An exposed phenylalanine sat in the middle of this site, on a loop of the small ribosomal subunit protein uS8 from a Candidatus Liptonbacteria bacterium. Around it lay a leucine, several tyrosines and a scattering of charged and polar side chains. The binder was a nanobody of 121 residues, numbered here sequentially along the chain, as the target is, rather than by an antibody scheme. All structures and effects were computed, by predicting each complex and rating its interface; nothing was measured.

Target sequence: MYYDLLPKIKNAVLARKASLIVPFSRMNFEVAKVLVKGKYLRDVQKKVINRHNFLEIKIAYLDNQPFLTNFKIFSKPSRHIYVNYRELRSVRNGYGLAILSTPKGILDNREAKKNKVGGEYLFEVW

Starting nanobody: QVQLVESGGGLVQPGGSLRLSCAASGITLSDNLYGWYRQAPGKQRELVARSLRNGRLRYADSVKGRFTISRDNDKSTVYLQMNSLKPEDTAVYYCNIVDLNVPDGPYYESWGQGTQVTVSS

Co-folded model of the target and the binder:
């Protein structure tokens, strides 16, 4: 789940790692792909290691500075937050992204608004 | 095709000021990252100032408080205001644009040809 994935990414960034490997999940793969499209991550690939499925996530840096600096989790196992697409606002004056689970898949706030779909508000990155 | 042309360099006395300009064509600045780097003879290119993905600016420690990076999106121009110049600021200054709107793979960097800044009595 993304609430386990995001801390692992932040720890890898703090350790200045080029990449990390985590167990595969469909949800984490879809989340990572949206973060790659948003240029917060460099790449994500599904890998098979010793007959088990993993994700290799490559961290994006520019001049030793990470593109993904922090995150905030909104939907948790104890509380799920849902929003209409009309309620979507820019994140950090346009410098961040919100990630949603929608009927059209995992989308960022810009795509969710463009497609006029709401859903579960998962987390923000910046 | 992205092209970056720096200007505003020259010879200046210590304590003086210069304003560098970087005219960008073939790219919009508002969605992308911008920066200035410099290279002194016999040294590696180093960061001077740049925008970050989170909307903040980063400066090299050696220029903090003296240099200011800015942009004008309508003019497609990046600036570097350099005050209280020192001989160690002597270098070729390069403009850098990081294009975040590439459809595949990582970001794309563009560089200008550089403008000479010489600080000498």
């Amino acid at each position: 789940m993304y609430y386990d994935l995001l801390p692992k990414i932040k720890n890898a960034v703090l350790a200045r790692k080029a990449s990390l490997i985590v167990p595969f999940s469909r949800m984490n793969f879809e989340v990572a792909k949206v973060l790659v499209k948003g240029k917060y991550l460099r790449d994500v690939q599904k890998k098979v290691i010793n007959r088990h499925n993993f994700l290799e996530i490559k961290i994006a840096y520019l001049d030793n500075q990470p593109f993904l600096t922090n995150f905030k989790i909104f939907s948790k196992p104890s509380r799920h937050i849902y929003v209409n697409y009309r309620e979507l606002r820019s994140v950090r004056n346009g410098y961040g992204l919100a990630i949603l689970s929608t009927p059209k898949g995992i989308l960022d706030n810009r795509e969710a608004k463009k497609n006029k779909v709401g859903g579960e508000y998962l987390f923000e990155v910046w | 095709q992205v092209q970056l042309v720096e200007s505003g360099g020259g010879l200046v006395q210590p304590g003086g000021s210069l304003r560098l300009s970087c005219a960008a064509s073939g790219i919009t600045l508002s969605d992308n990252l911008y920066g200035w780097y410099r290279q002194a003879p016999g040294k590696q290119r180093e960061l001077v100032a740049r925008s970050l993905r989170n909307g903040r600016l980063r400066y090299a420690d050696s220029v903090k408080g003296r240099f200011t990076i800015s942009r004008d999106n309508d003019k497609s121009t990046v600036y570097l205001q350099m005050n209280s110049l020192k001989p160690e600021d002597t270098a070729v200054y390069y403009c850098n644009i990081v294009d975040l709107n590439v459809p595949d793979g990582p970001y794309y960097e563009s560089w200008g040809q550089g403008t000479q800044v010489t600080v000498s009595s």

The phenylalanine was the target's F67, and at the outset the nanobody surrounded it with L33 from CDR1, R53 from CDR2, and L100 and Y107 from CDR3. The starting design served as the current lead until a mutant outranked it.

The first mutant, Y107->S, replaced a CDR3 tyrosine that lay against the target's L62 and F67 and hydrogen bonded to the backbone of its Y61. This was predicted to destabilize the complex severely, and no reliable binding mode emerged. Serine keeps a hydroxyl, but probably lacks the reach and surface to cover that hydrophobic patch.

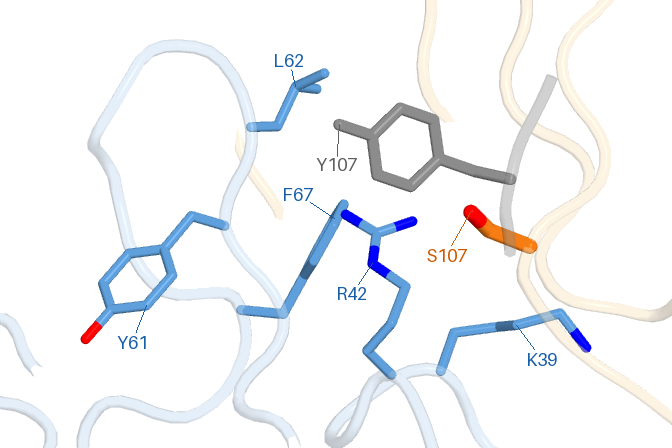
Y107->S near the target's Y61, L62 and F67, with the old side chain in gray, the new one in orange and target residues in blue. Throughout, dashed lines are the polar contacts of just the one model drawn; only those that persist from model to model count as bonds in the text.

In CDR1, L33->F enlarged a leucine that rested on the target's F67. The replacement was expected to hurt badly, and the nanobody could not be placed with confidence. With other binder side chains already gathered around F67, there may have been no room for a rigid ring.

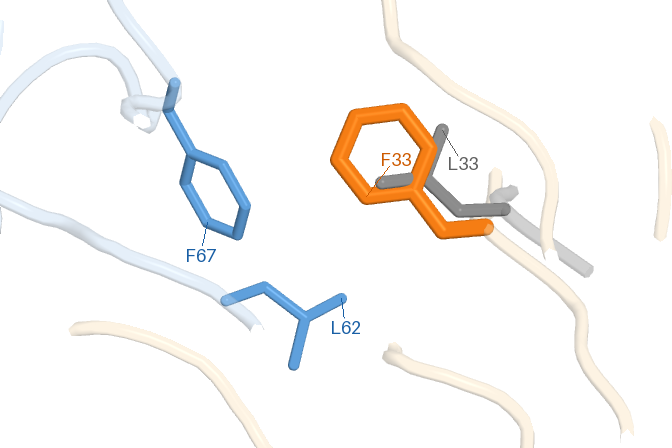
L33->F with the target's L62 and F67.

L100->Y changed the CDR3 leucine that touched the target's K39 and F67. Predicted stability was essentially unchanged, so the leucine stayed. The tyrosine only grazed K39 and no longer met F67, while the nanobody's framework Y37 gained a hydrogen bond to the target's D63. The contact with F67 from this position was apparently dispensable, or its loss was offset.

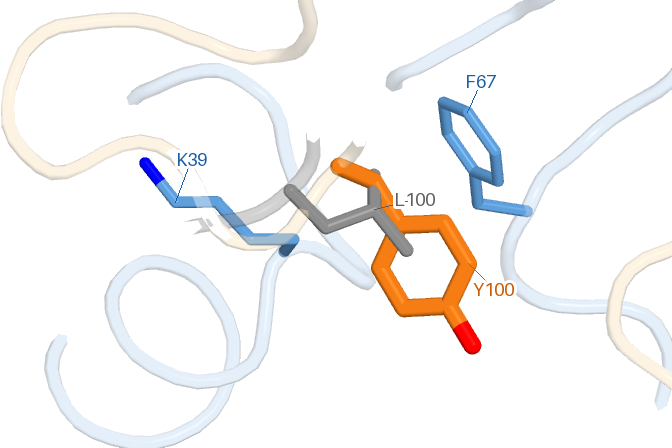
L100->Y with the target's K39 and F67.

G105->F added a side chain to a CDR3 glycine whose backbone hydrogen bonded to the target's K39. It was expected neither to help nor to hurt, and was not kept. That backbone bond survived and the Y37 bond to D63 appeared again, although the nanobody's R53 lost its bond to the K39 backbone. The ring found no partner, which probably explains its lack of effect.

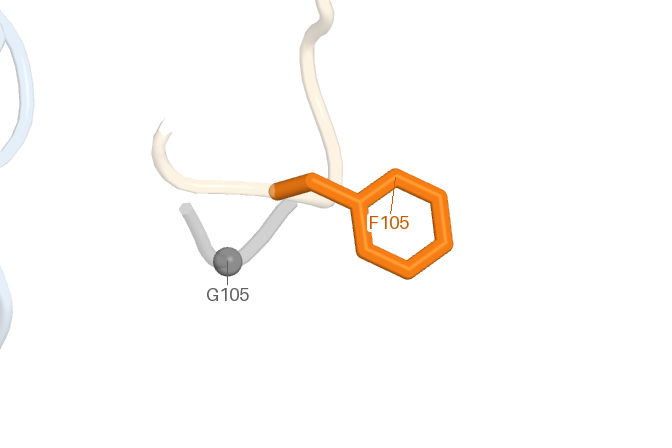
G105->F, with no target residue close enough to be drawn.

R58->Q removed the charge from a CDR2 residue lying against the target's Q65. The prediction hardly moved, and the lead stood. Glutamine kept the Q65 contact, suggesting that it did not require arginine. Elsewhere the nanobody's L100 and P106 slipped off the target's F67 and R42, respectively, and Y37 again bonded to D63.

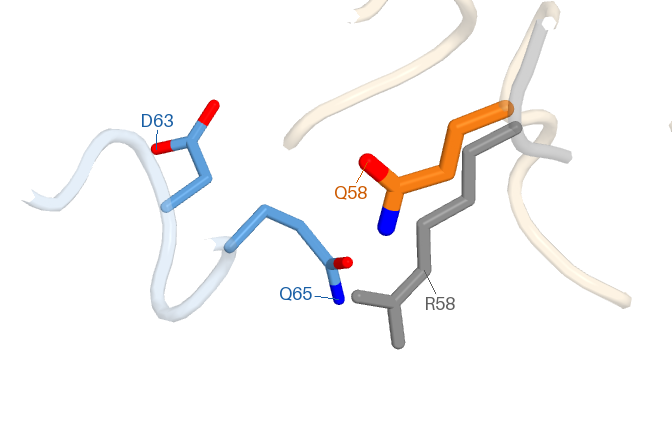
R58->Q with the target's D63 and Q65.

Y107->W put a larger ring in place of the tyrosine that covered the target's L62 and F67 and bonded to its Y61 backbone. It was predicted to stabilize the complex, and this mutant became the current lead. Tryptophan gave up the hydrogen bond and the L62 contact, and lay against A60 and F67. Taken with the serine result, this suggested that broad aromatic surface mattered more than a hydroxyl. The Y37 bond to D63 formed too, but had already accompanied mutants that gained nothing.

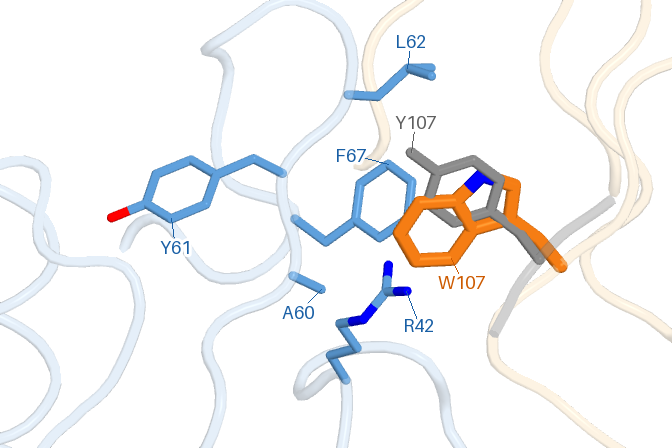
Y107->W with the target's R42, A60, Y61, L62 and F67.

On that lead, R53->L replaced a CDR2 arginine that hydrogen bonded to the backbone of the target's G38 and K39 and ran alongside K39, Y40 and F67. A large destabilization was predicted, with no trustworthy arrangement of the two chains. Leucine can imitate some of arginine's aliphatic stem, but cannot donate side-chain hydrogen bonds, and these likely helped to anchor the loop.

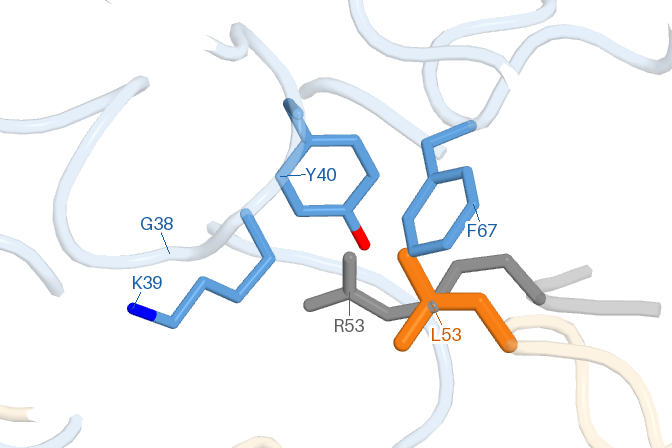
R53->L with the target's G38, K39, Y40 and F67.

R58->Q was then made alongside W107, with the arginine still touching the target's Q65. Once more the expected effect was negligible, and arginine was retained. Glutamine met Q65 as before, so the two polar side chains seemed interchangeable in either background.

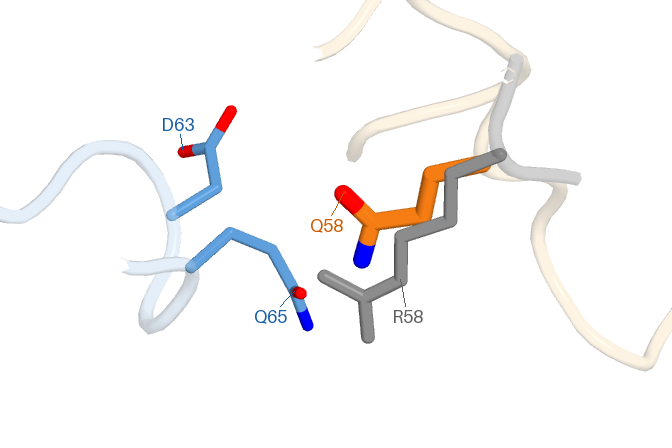
R58->Q in the W107 background, with the target's D63 and Q65.

P106->E altered a CDR3 proline that, in the current lead, only brushed the target's K39 and R42. The replacement was expected to help and was carried forward with W107. The backbone of E106 hydrogen bonded to K39, while the bonds from the nanobody's G105 to K39 and from R53 to the K39 backbone were lost. Farther away, the nanobody's R53 bonded to the target's Y40, N54 reached W126 and framework R71 bonded to Y95, while R50 eased off L62. An acid suits these basic neighbours, and removing proline frees the backbone, so either or both could have driven the resettling.

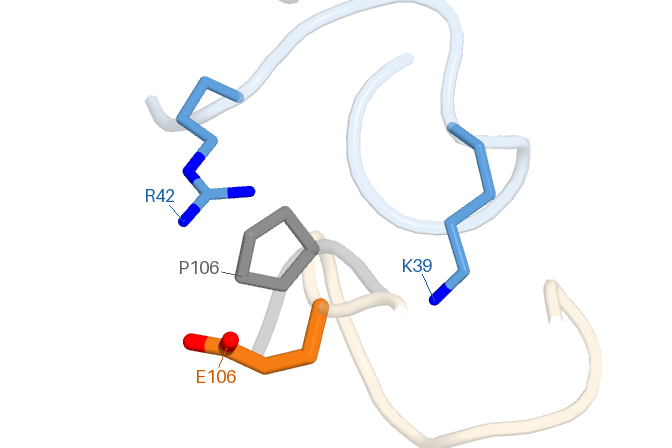
P106->E with the target's K39 and R42.

R53->L was made again in this background, where the arginine bonded to the target's G38 backbone and to Y40, and leaned on Y40 and F67. It was predicted to destabilize the complex, though less drastically than before, and was dropped. Leucine did settle against K39, Y40 and F67, but without the hydrogen bonds. The nanobody also lost the bonds from R71 to Y95 and from P103 to K39, and the contact of L52 with Q65. Hydrophobic contact alone seemed an inadequate substitute.

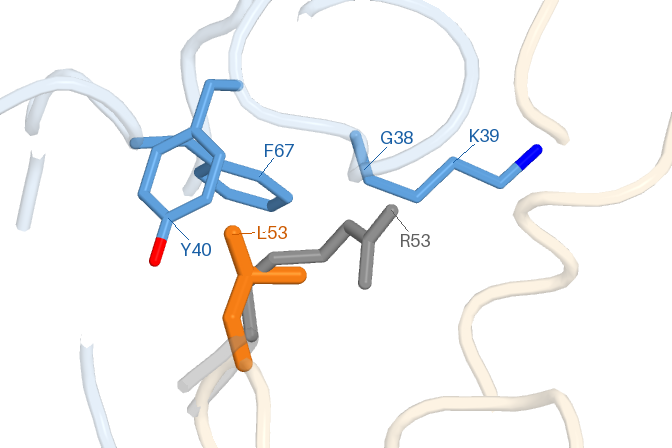
R53->L with the target's G38, K39, Y40 and F67, the old binder laid onto the new pose.

R58->L placed a nonpolar side chain where arginine had touched the target's Q65. The complex was predicted to be more stable, making this the current lead, with W107 and E106 retained. Leucine touched the same Q65, so the contacts did not explain the gain. Since glutamine had made no difference, losing the charge was probably not enough; a compact hydrophobic group may fit better against the methylenes of Q65.

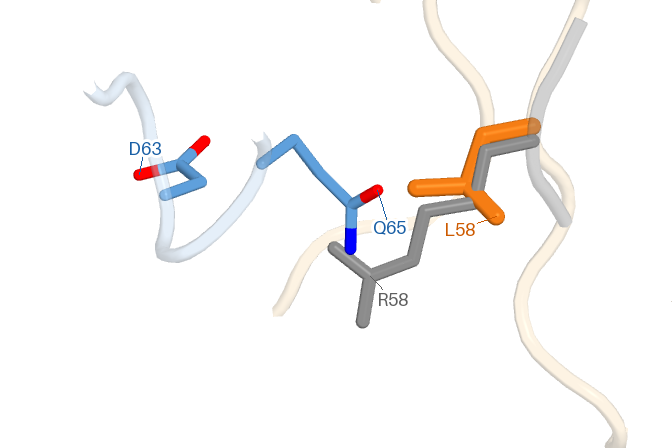
R58->L with the target's D63 and Q65.

R53->G removed the whole side chain that bonded to the target's G38 and Y40 and lay over Y40 and F67. This was expected to hurt greatly, and the model found no convincing way to dock the nanobody. Glycine offers neither the hydrogen bonds nor the packing that leucine had preserved, and may also have loosened CDR2.

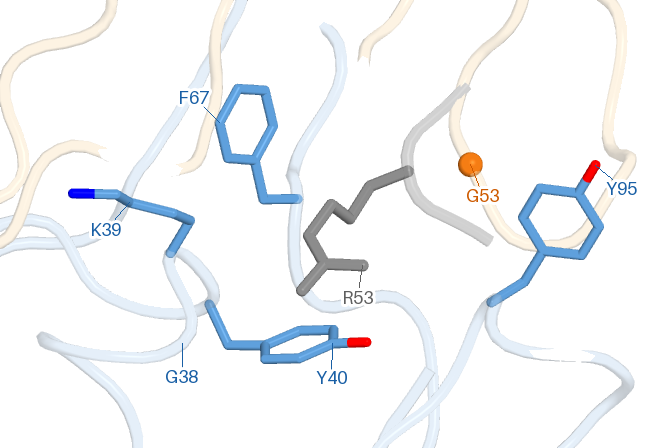
R53->G with the target's G38, K39, Y40, F67 and Y95, the mutant laid onto the earlier design's pose.

E106->P restored the original proline where glutamate by now made both a backbone hydrogen bond to the target's K39 and a salt bridge with R42. The reversal was predicted to destabilize the complex, so glutamate stayed. Proline merely rested on R42, and the nanobody lost backbone bonds from P103 and D104 to K39 and from G105 to R42. Position 106 thus appeared to support the fit of this whole stretch of CDR3.

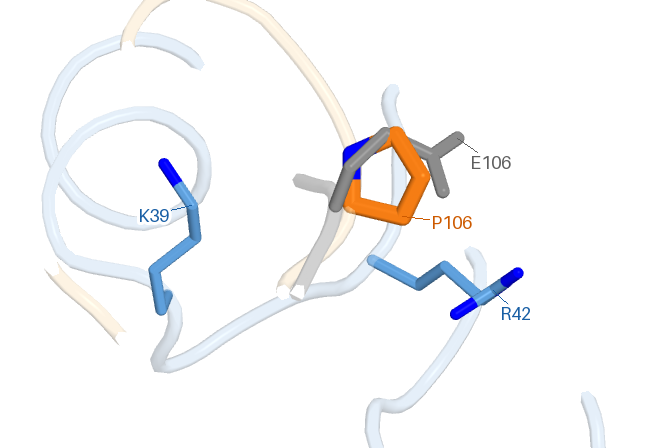
E106->P with the target's K39 and R42.

R50->H shortened a CDR2 arginine that was only in glancing contact with the target's L62 and D63. It was expected to hurt and was not adopted. Histidine just reached L62, and the nanobody's R53 gained a bond to the Y95 backbone, but L33 left F67, W107 left Y61, and R71 lost its bond to Y95. The arginine may have braced its neighbours or complemented the charge of D63, though its own slight contacts could not settle that.

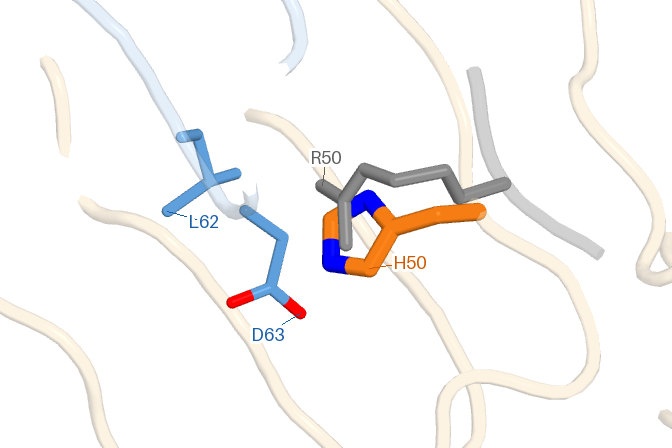
R50->H with the target's L62 and D63.

G55->P stiffened CDR2 at a glycine lying just within reach of the target's Y95. The prediction was for a less stable complex, and the lead was unchanged. Proline made fuller contact with Y95 and R53 regained its bond to the K39 backbone, but the nanobody lost the bonds from R71 to Y95 and from G105 to R42, along with the contact of L100 with F67. The turn probably relied on backbone angles that glycine allows and proline does not.

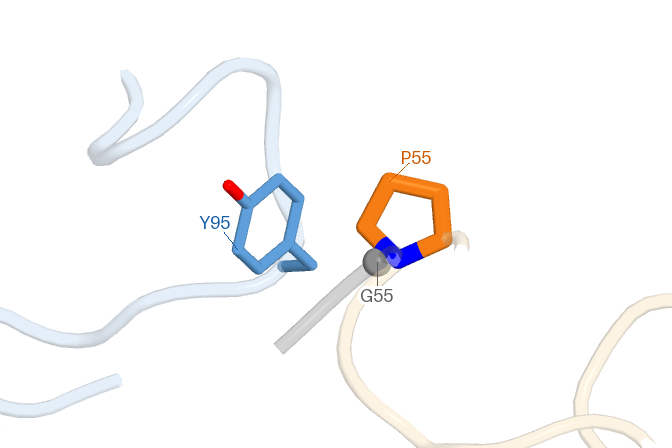
G55->P with the target's Y95.

The best design overall therefore carried R58->L, P106->E and Y107->W. Its complex was predicted to be far more stable than the starting one, although the modelled interface was only moderately confident.

Final nanobody: QVQLVESGGGLVQPGGSLRLSCAASGITLSDNLYGWYRQAPGKQRELVARSLRNGRLLYADSVKGRFTISRDNDKSTVYLQMNSLKPEDTAVYYCNIVDLNVPDGEWYESWGQGTQVTVSS

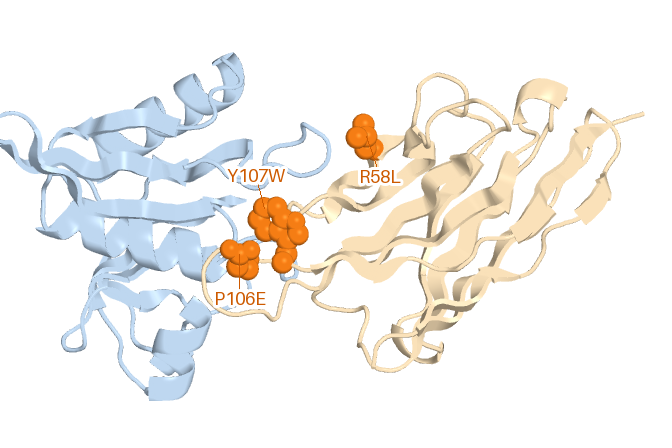
The whole final complex, with the target in pale blue, the nanobody in pale orange and the side chains that differ from the start as orange spheres.

The predictions favored a binder that enclosed the target's F67 with a large aromatic at 107, best of all tryptophan, a leucine at 33, and an arginine at 53 that could also hydrogen bond to the target's G38 backbone and Y40. Beside that core, they favored glutamate at 106, with the CDR3 backbone lying along the target's basic K39 and R42, and leucine at 58 against its Q65. Extra aromatic bulk at binder positions 100 and 105 was tolerated but brought no predicted gain. The choices they disfavored were serine at 107, phenylalanine at 33, leucine or glycine at 53, histidine in place of R50, and proline at 55 or 106.